Engineer: The target is 50S ribosomal protein L19 from Candidatus Rokubacteria bacterium: MAKPKPEKKPATPATSRVLPMELKIGDRLVDETGEREVVGRPYTTAGGKNVRVRVQRIGEPGSRHLRTWGAHERISVKRTTAEEGKR

The starting antibody Fv, numbered sequentially along each chain, is: VH: EVQLVQSGAEVKKPGSSVKVSCKASGGIFSDSDISWVRQAPGQGLEWMGVIILLLGITNYAQKFQGRVTITADESTSTAYMELSSLRSEDTAVYYCARKPKFFAALLSWGQGTLVTVSS VL: NFMLTQPHSVSESPGKTVTISCTRSSGSIEENGIQWYQQRPGSAPTTVIYEDDERLSGVPDRFSGSIDSSSNSASLTISGLKTEDEADYYCQSYDFSKIVFVFGGGTKLTVL

In silico complex, binder last:
Amino acid sequence: MAKPKPEKKPATPATSRVLPMELKIGDRLVDETGEREVVGRPYTTAGGKNVRVRVQRIGEPGSRHLRTWGAHERISVKRTTAEEGKR
Amino acid sequence: EVQLVQSGAEVKKPGSSVKVSCKASGGIFSDSDISWVRQAPGQGLEWMGVIILLLGITNYAQKFQGRVTITADESTSTAYMELSSLRSEDTAVYYCARKPKFFAALLSWGQGTLVTVSS
Amino acid sequence: NFMLTQPHSVSESPGKTVTISCTRSSGSIEENGIQWYQQRPGSAPTTVIYEDDERLSGVPDRFSGSIDSSSNSASLTISGLKTEDEADYYCQSYDFSKIVFVFGGGTKLTVL
């Protein structure tokens, strides 16, 4: 079902601490090298000990690359709520 | 950018201990993992251990277990590496290096501290 | 644990391209990200590449990193070689579960 009216203003992404396997497409990651957007589903490596995910620089589809964390690390993400944003 | 400045060179006798300092500036110290990596003359890089400041956890390379102690003082933004029971084979340049939280890479390196062990 | 094996030395002429390999002994090269460090004579190491293929800010784009799963290896490629590229190069991987840094043995690059 299409959204019946446009959102009045852009949503401010809430900051959450999540496990890497809980990452969702559209989540934003900020670190000392800049901000990235999650563009693929996370997957495990090393028998479930590591998690990798495809990311890209915001608005730059040609910048796709990987990020890696331990599966038990809690990482900070900015996530737009579904009620305010659709894609 | 985080910058790491280490204490000066030291000359030590076999059987003694050395404690090298690594002062961080330009960032949030508590969000850092500080590793110590040494390099003997003409040799490659050898990882010794890490302190994960956020969790207060240390882990040491098996070769140095029992001889190395890595600590930190958050009030001075300084990490320390102490190596005991020194031998001539411990003559090396000792580096501290910082991994930011949520990264796999050592992004900042100290200038190195030469420790010479001789009789 | 696994080891990372690099050639002891490589050489090439200015303006040419060189590739430095880094082969993982057990487990997949794709399990962890691969870092590359440059160490010029008399200096501390500096970071060139992280997470397989990302250049650190300020690193020239003639430096690139890649992964080859079939040979279980990573590569650092330097095109348009300059004399200032003469240095030792180390690959490194981080084992998140064991909290261990694994370094390759290092490769001396000579620019002739």
């Amino acid at each position: 079902m299409a959204k019946p009216k446009p959102e009045k203003k852009p949503a401010t992404p809430a900051t959450s601490r999540v496990l890497p396997m809980e990452l969702k497409i559209g989540d934003r990651l900020v670190d000392e090298t800049g901000e990235r957007e999650v563009v693929g589903r996370p997957y495990t490596t090393a028998g479930g000990k590591n998690v990798r995910v495809r990311v890209q620089r915001i608005g730059e589809p040609g910048s796709r690359h990987l990020r890696t964390w331990g599966a038990h690390e809690r990482i900070s993400v900015k996530r737009t709520t579904a009620e305010e944003g659709k894609r | 950018e985080v910058q790491l400045v280490q204490s000066g060179a030291e000359v030590k006798k076999p059987g003694s201990s050395v404690k090298v300092s690594c002062k961080a500036s330009g960032g949030i110290f508590s969000d850092s993992d500080i590793s110590w990596v040494r390099q003997a003359p003409g040799q490659g890089l050898e990882w010794m251990g890490v302190i994960i400041l956020l969790l207060g956890i240390t882990n040491y390379a098996q070769k140095f277990q029992g001889r190395v102690t890595i600590t930190a003082d958050e009030s001075t933004s300084t990490a320390y590496m102490e190596l005991s029971s020194l031998r001539s084979e411990d003559t090396a340049v000792y580096y501290c290096a910082r991994k930011p939280k949520f990264f796999a890479a050592l992004l900042s390196w100290g200038q190195g501290t030469l420790v010479t062990v001789s009789s | 644990n696994f080891m990372l094996t690099q050639p002891h030395s490589v050489s090439e002429s200015p303006g040419k391209t060189v590739t430095i390999s880094c082969t993982r002994s057990s487990g997949s090269i794709e399990e962890n990200g691969i870092q590359w460090y440059q160490q010029r004579p008399g200096s501390a190491p500096t970071t060139v590449i992280y997470e397989d293929d990302e250049r650190l800010s300020g690193v020239p784009d003639r430096f690139s990193g890649s992964i080859d799963s079939s040979s279980n290896s990573a590569s650092l490629t330097i095109s348009g070689l300059k004399t200032e590229d003469e240095a030792d190069y180390y690959c490194q991987s981080y084992d998140f579960s064991k909290i261990v840094f694994v370094f390759g043995g290092g490769t001396k690059l000579t620019v002739l």

Analyst: All structures and outcomes here come from computation rather than measurement.

Engineer: With H: and L: marking the antibody's heavy and light chains, and target residues unprefixed, what does leucine in place of L:Gly33 do?

Analyst: It is predicted to diminish binding sharply. This CDR-L1 glycine just grazes Arg52 and Thr68, and with leucine there is no reliable bound structure. The site probably lacks room for a bulky side chain, so glycine stays.

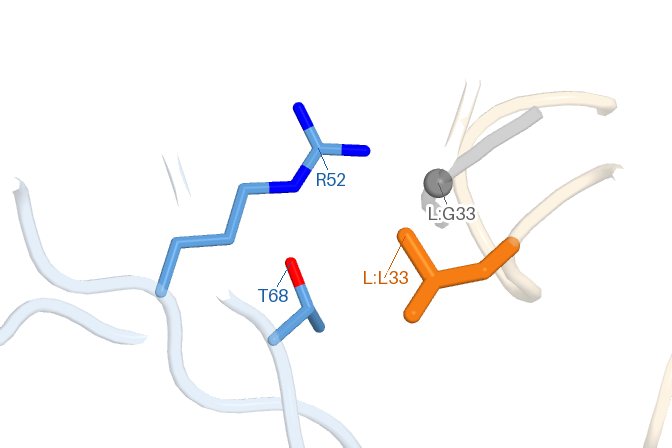
Leucine in place of L:Gly33, with the old residue gray, the new one orange, and the target's Arg52 and Thr68 blue. Each close-up shows one of several predicted models, with close polar atoms joined by dashes; the text goes by what most predictions agree on, which may be fewer bonds.

Engineer: What about serine in place of H:Phe102, together with aspartate in place of H:Phe103?

Analyst: The pair is predicted to diminish binding and is dropped. In CDR-H3, H:Phe102 rests against Arg74 and Ile75, and H:Phe103 against Asp31 and Thr33. Serine instead hydrogen-bonds to Asp31, while aspartate forms a salt bridge with Arg67 but sits near the negative Asp31. L:Tyr50 also loses Thr33. Lost packing and repulsion may outweigh the new bonds, though neither change is isolated.

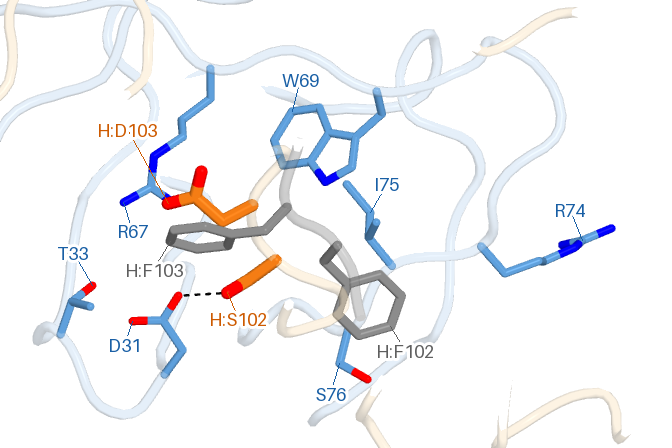
Serine in place of H:Phe102 and aspartate in place of H:Phe103, with Asp31, Thr33, Arg67, Arg74 and Ile75.

Engineer: And asparagine in place of L:Asp52?

Analyst: Predicted binding is greatly diminished, so aspartate remains. It forms a salt bridge from CDR-L2 to Arg52, whereas the variant cannot be placed confidently on the target. Asparagine is similar in size but neutral, which suggests that the charge matters.

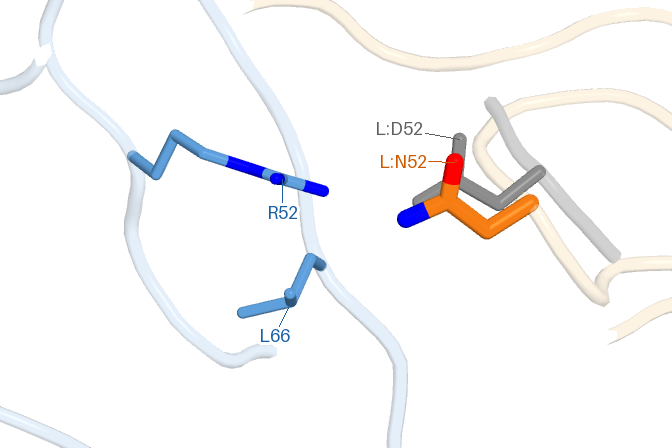
Asparagine in place of L:Asp52, beside Arg52 and Leu66.

Engineer: How does phenylalanine in place of L:Glu30 fare, with methionine in place of L:Glu51?

Analyst: Together they are predicted to diminish binding severely, and neither is kept. L:Glu30 bonds to Arg52 through its backbone, while L:Glu51 lies against Arg67 and hydrogen-bonds to Thr68. No convincing complex emerges for the variant. Methionine cannot reproduce a carboxylate's hydrogen bonds, but either change could be responsible.

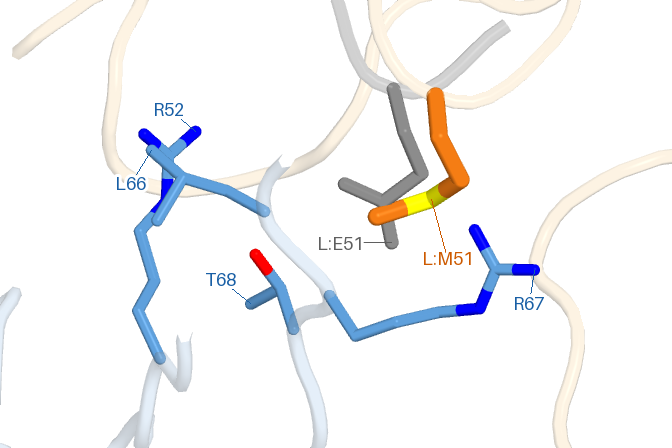
Methionine in place of L:Glu51, with Arg52, Leu66, Arg67 and Thr68.

Engineer: What happens with aspartate in place of L:Glu31?

Analyst: It is predicted to boost binding, giving the best design so far. The shorter residue keeps its backbone bonds to Thr45 and Asn50 and its packing on Thr45 and Ala46, and adds a hydrogen bond to Ala46's backbone. Elsewhere, salt bridges form from L:Glu51 to Arg52 and L:Glu54 to Arg67, while L:Asn32 loses its bond to Asn50. The shorter reach may seat the loop more snugly.

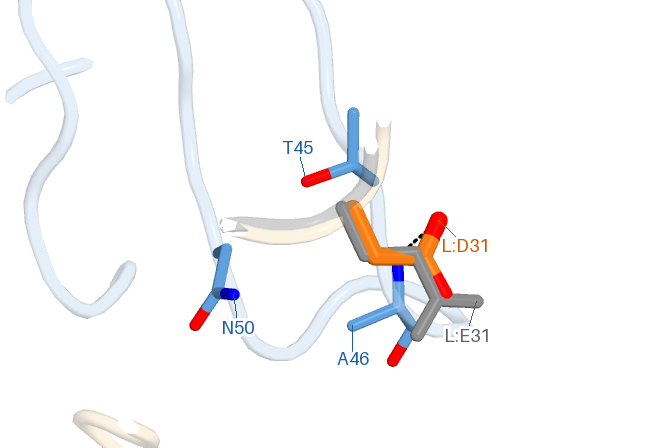
Aspartate in place of L:Glu31, near Thr45, Ala46 and Asn50.

Engineer: On that design, what does lysine in place of L:Glu51 do?

Analyst: It is predicted to diminish binding strongly, so glutamate stays. The acid pairs with Arg52, bonds to Thr68 and lies against Arg67, while lysine yields no dependable bound arrangement. A positive charge near two arginines is probably repelled.

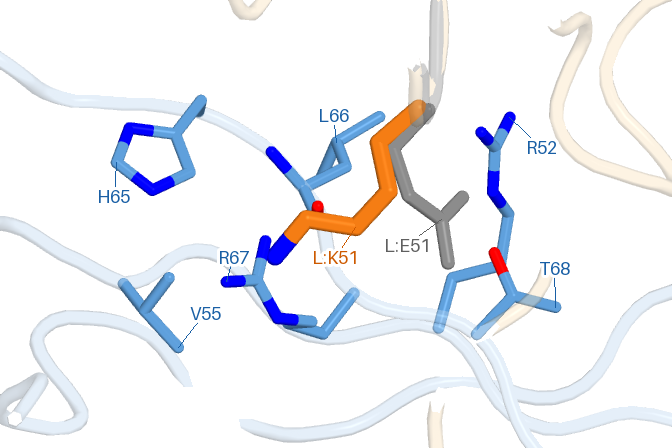
Lysine in place of L:Glu51, laid onto the earlier design's pose, with Arg52, His65, Arg67 and Thr68.

Engineer: And valine in place of L:Asp31?

Analyst: This greatly diminishes predicted binding, and aspartate is retained. Its contacts with Thr45, Ala46 and Asn50 give way to an uncertain complex. Valine's side chain cannot hydrogen-bond, and its branching near the backbone may distort the loop.

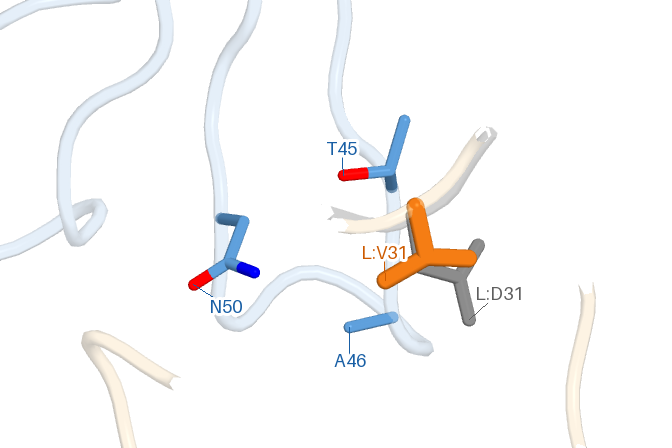
Valine in place of L:Asp31, near Thr45, Ala46 and Asn50.

Engineer: How does the trial with threonine in place of L:Asp53 go?

Analyst: A boost in binding is predicted, and threonine joins the best design so far. Both residues only brush His65, so direct contacts don't explain it. Elsewhere, H:Phe102 gains a backbone bond to Arg67, H:Phe103 settles against that arginine, and L:Tyr50 bonds to Arg57, while L:Glu54 loses its salt bridges to Arg36 and Arg67. The benefit may be indirect.

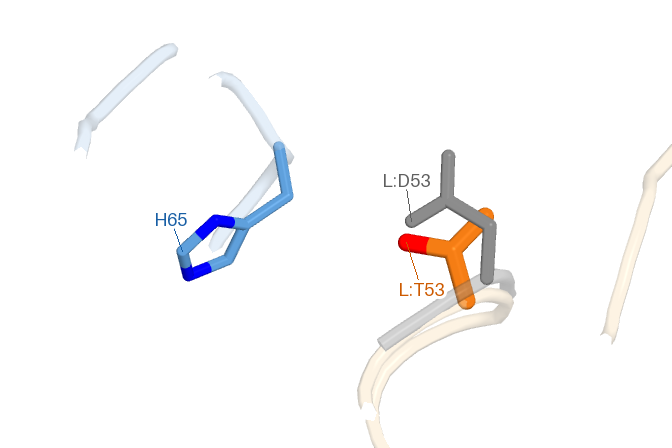
Threonine in place of L:Asp53, beside His65.

Engineer: What about asparagine in place of H:Phe102, plus aspartate in place of L:Glu30?

Analyst: The pair is predicted to boost binding, and both carry forward. Asparagine keeps the backbone bonds to Arg67 and Trp69 and the packing on Ile75. Where the ring rests against Glu73 and Arg74, the amide hydrogen-bonds to Glu73 and Arg74's backbone, which plausibly suits this polar patch. L:Asp30 keeps the backbone bond to Arg52. The trial does not separate their contributions.

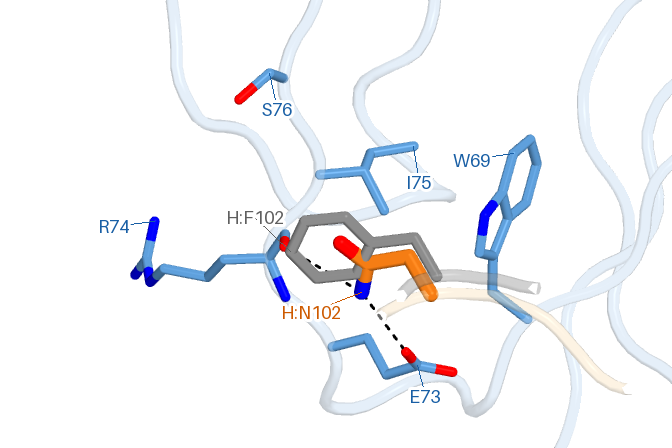
Asparagine in place of H:Phe102, with Trp69, Glu73, Arg74 and Ile75.

Engineer: And tyrosine in place of L:Phe96?

Analyst: Predicted binding is about the same, so phenylalanine stays. Either ring in CDR-L3 lies against Thr68, Trp69 and Gly70. Tyrosine adds a hydrogen bond to Thr68's backbone but loses packing on Glu73, perhaps an even trade.

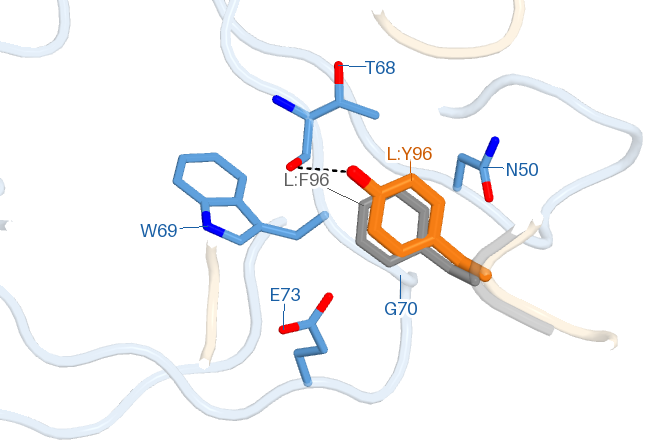
Tyrosine in place of L:Phe96, with Thr68, Trp69, Gly70 and Glu73.

Engineer: What does glutamate in place of L:Asp52 do?

Analyst: It leaves predicted binding essentially unchanged and is not adopted. The salt bridge to Arg52 survives, while other contacts shift, including L:Glu51 trading its Thr68 hydrogen bonds for one to His65. Alongside the asparagine trial, this suggests that charge matters more than length here.

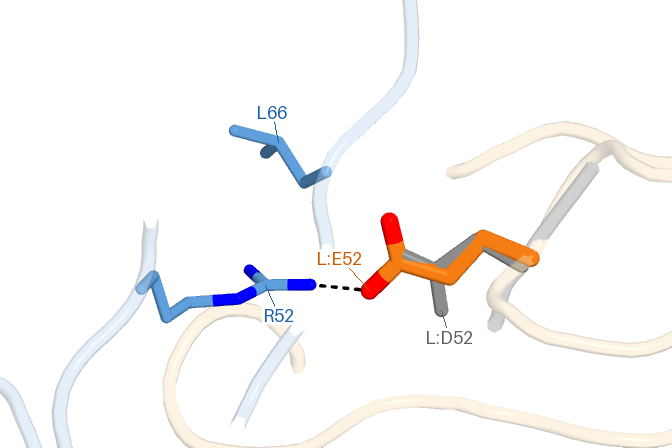
Glutamate in place of L:Asp52, beside Arg52 and Leu66.

Engineer: How about glutamine in place of L:Tyr50?

Analyst: Binding is predicted to hold steady, and tyrosine remains. This framework residue hydrogen-bonds to Thr33, Arg36 and Arg57, whereas glutamine hardly reaches the target. L:Glu54 regains its Arg36 salt bridge as L:Glu51 loses one to Arg67. Tyrosine's bonds appear dispensable.

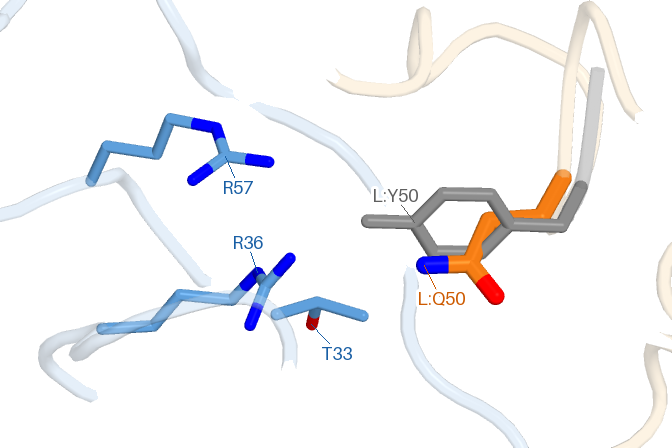
Glutamine in place of L:Tyr50, with Thr33, Arg36 and Arg57.

Engineer: What comes of tyrosine in place of H:Phe103, with alanine in place of H:Leu107?

Analyst: They are predicted to diminish binding markedly, and both are dropped. Tyrosine keeps the packing on Asp31, Thr33 and Arg67, but alanine loses leucine's faint contact with Glu32 and Thr33. H:Pro100 also leaves Glu32, and H:Asn102 loses its bonds to Trp69 and Glu73. Either change might reshape CDR-H3.

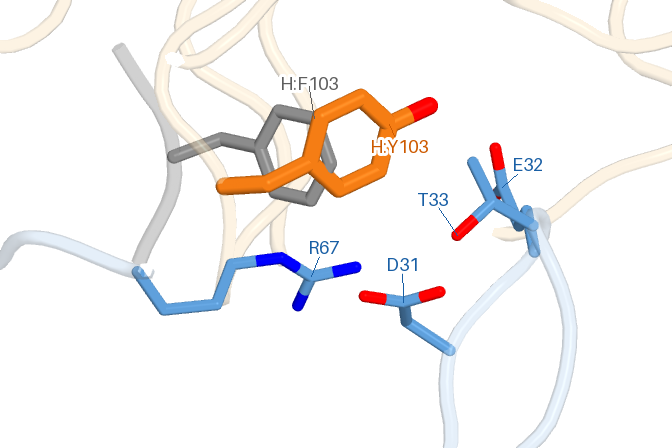
Tyrosine in place of H:Phe103, with Asp31, Glu32, Thr33 and Arg67.

Engineer: And asparagine in place of L:Asp30?

Analyst: No real difference in binding is predicted, so aspartate stays. Both bond to Arg52 through their backbone, which may be why the charge is expendable.

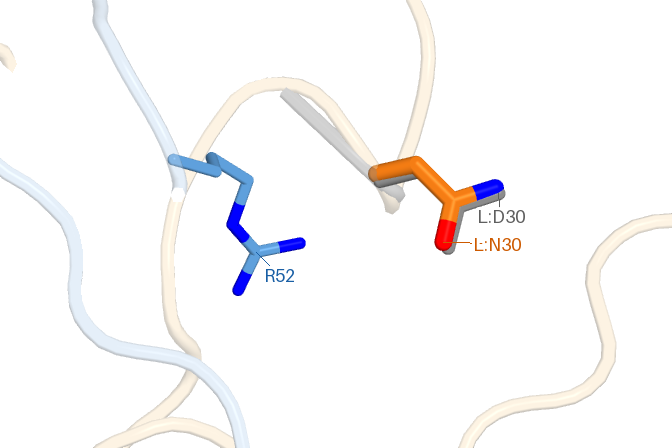
Asparagine in place of L:Asp30, beside Arg52.

Engineer: What about glutamine in place of H:Asn102, with tyrosine in place of L:Gly33?

Analyst: The combination is predicted to diminish binding steeply and is set aside. Asparagine bonds to Arg67, Trp69, Glu73 and Arg74, and glycine skims Arg52 and Thr68, but the variant has no trustworthy bound structure. Crowding at L:33 would fit the leucine trial, although glutamine may also contribute.

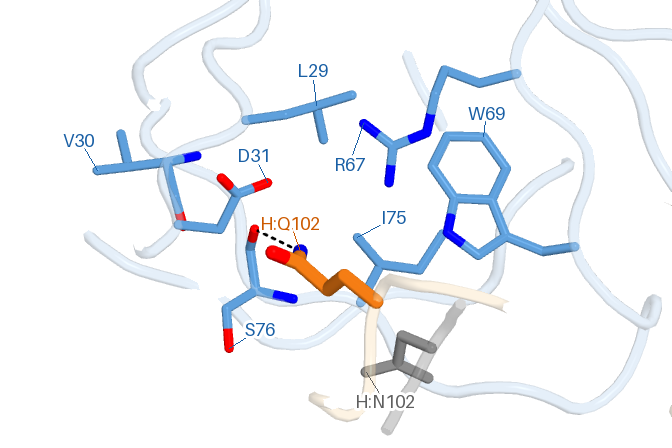
Glutamine in place of H:Asn102, with Asp31, Arg67, Trp69 and Ile75.

Engineer: Which design ranks best overall?

Analyst: The one carrying H:Asn102, L:Asp30, L:Asp31 and L:Thr53. Its interface is confidently modelled, and it is predicted to bind far better than the start: VH: EVQLVQSGAEVKKPGSSVKVSCKASGGIFSDSDISWVRQAPGQGLEWMGVIILLLGITNYAQKFQGRVTITADESTSTAYMELSSLRSEDTAVYYCARKPKNFAALLSWGQGTLVTVSS VL: NFMLTQPHSVSESPGKTVTISCTRSSGSIDDNGIQWYQQRPGSAPTTVIYEDTERLSGVPDRFSGSIDSSSNSASLTISGLKTEDEADYYCQSYDFSKIVFVFGGGTKLTVL

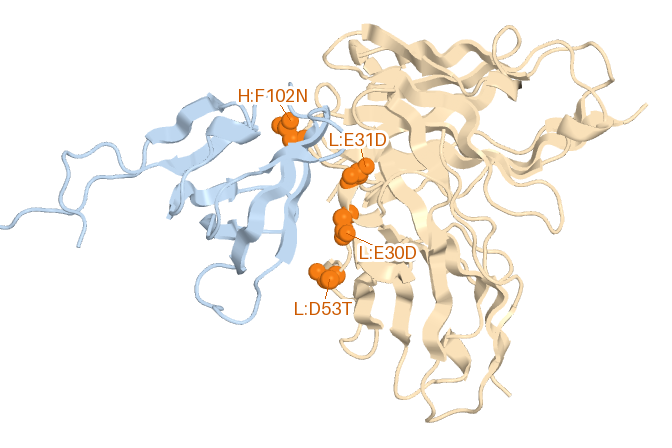
The whole final complex, with the target pale blue, the binder pale orange, and side chains that differ from the start as orange spheres.

Engineer: What does this target want from a binder?

Analyst: The predictions favor acids at L:51 and L:52, facing Arg67 and Arg52, with either length acceptable at L:52. They favor aspartate at L:31 against Thr45 and Ala46, glycine at L:33, and threonine over aspartate at L:53. In CDR-H3, they favor asparagine at H:102 near Glu73 and phenylalanine at H:103, though only paired changes support this. H:Arg98 and H:Pro100, never varied, contact Glu32.

Either phenylalanine or tyrosine suits L:96, and L:30 and L:50 tolerate a neutral amide. The predictions argue against bulk at L:33, valine at L:31, a positive charge at L:51, and removing the charge at L:52.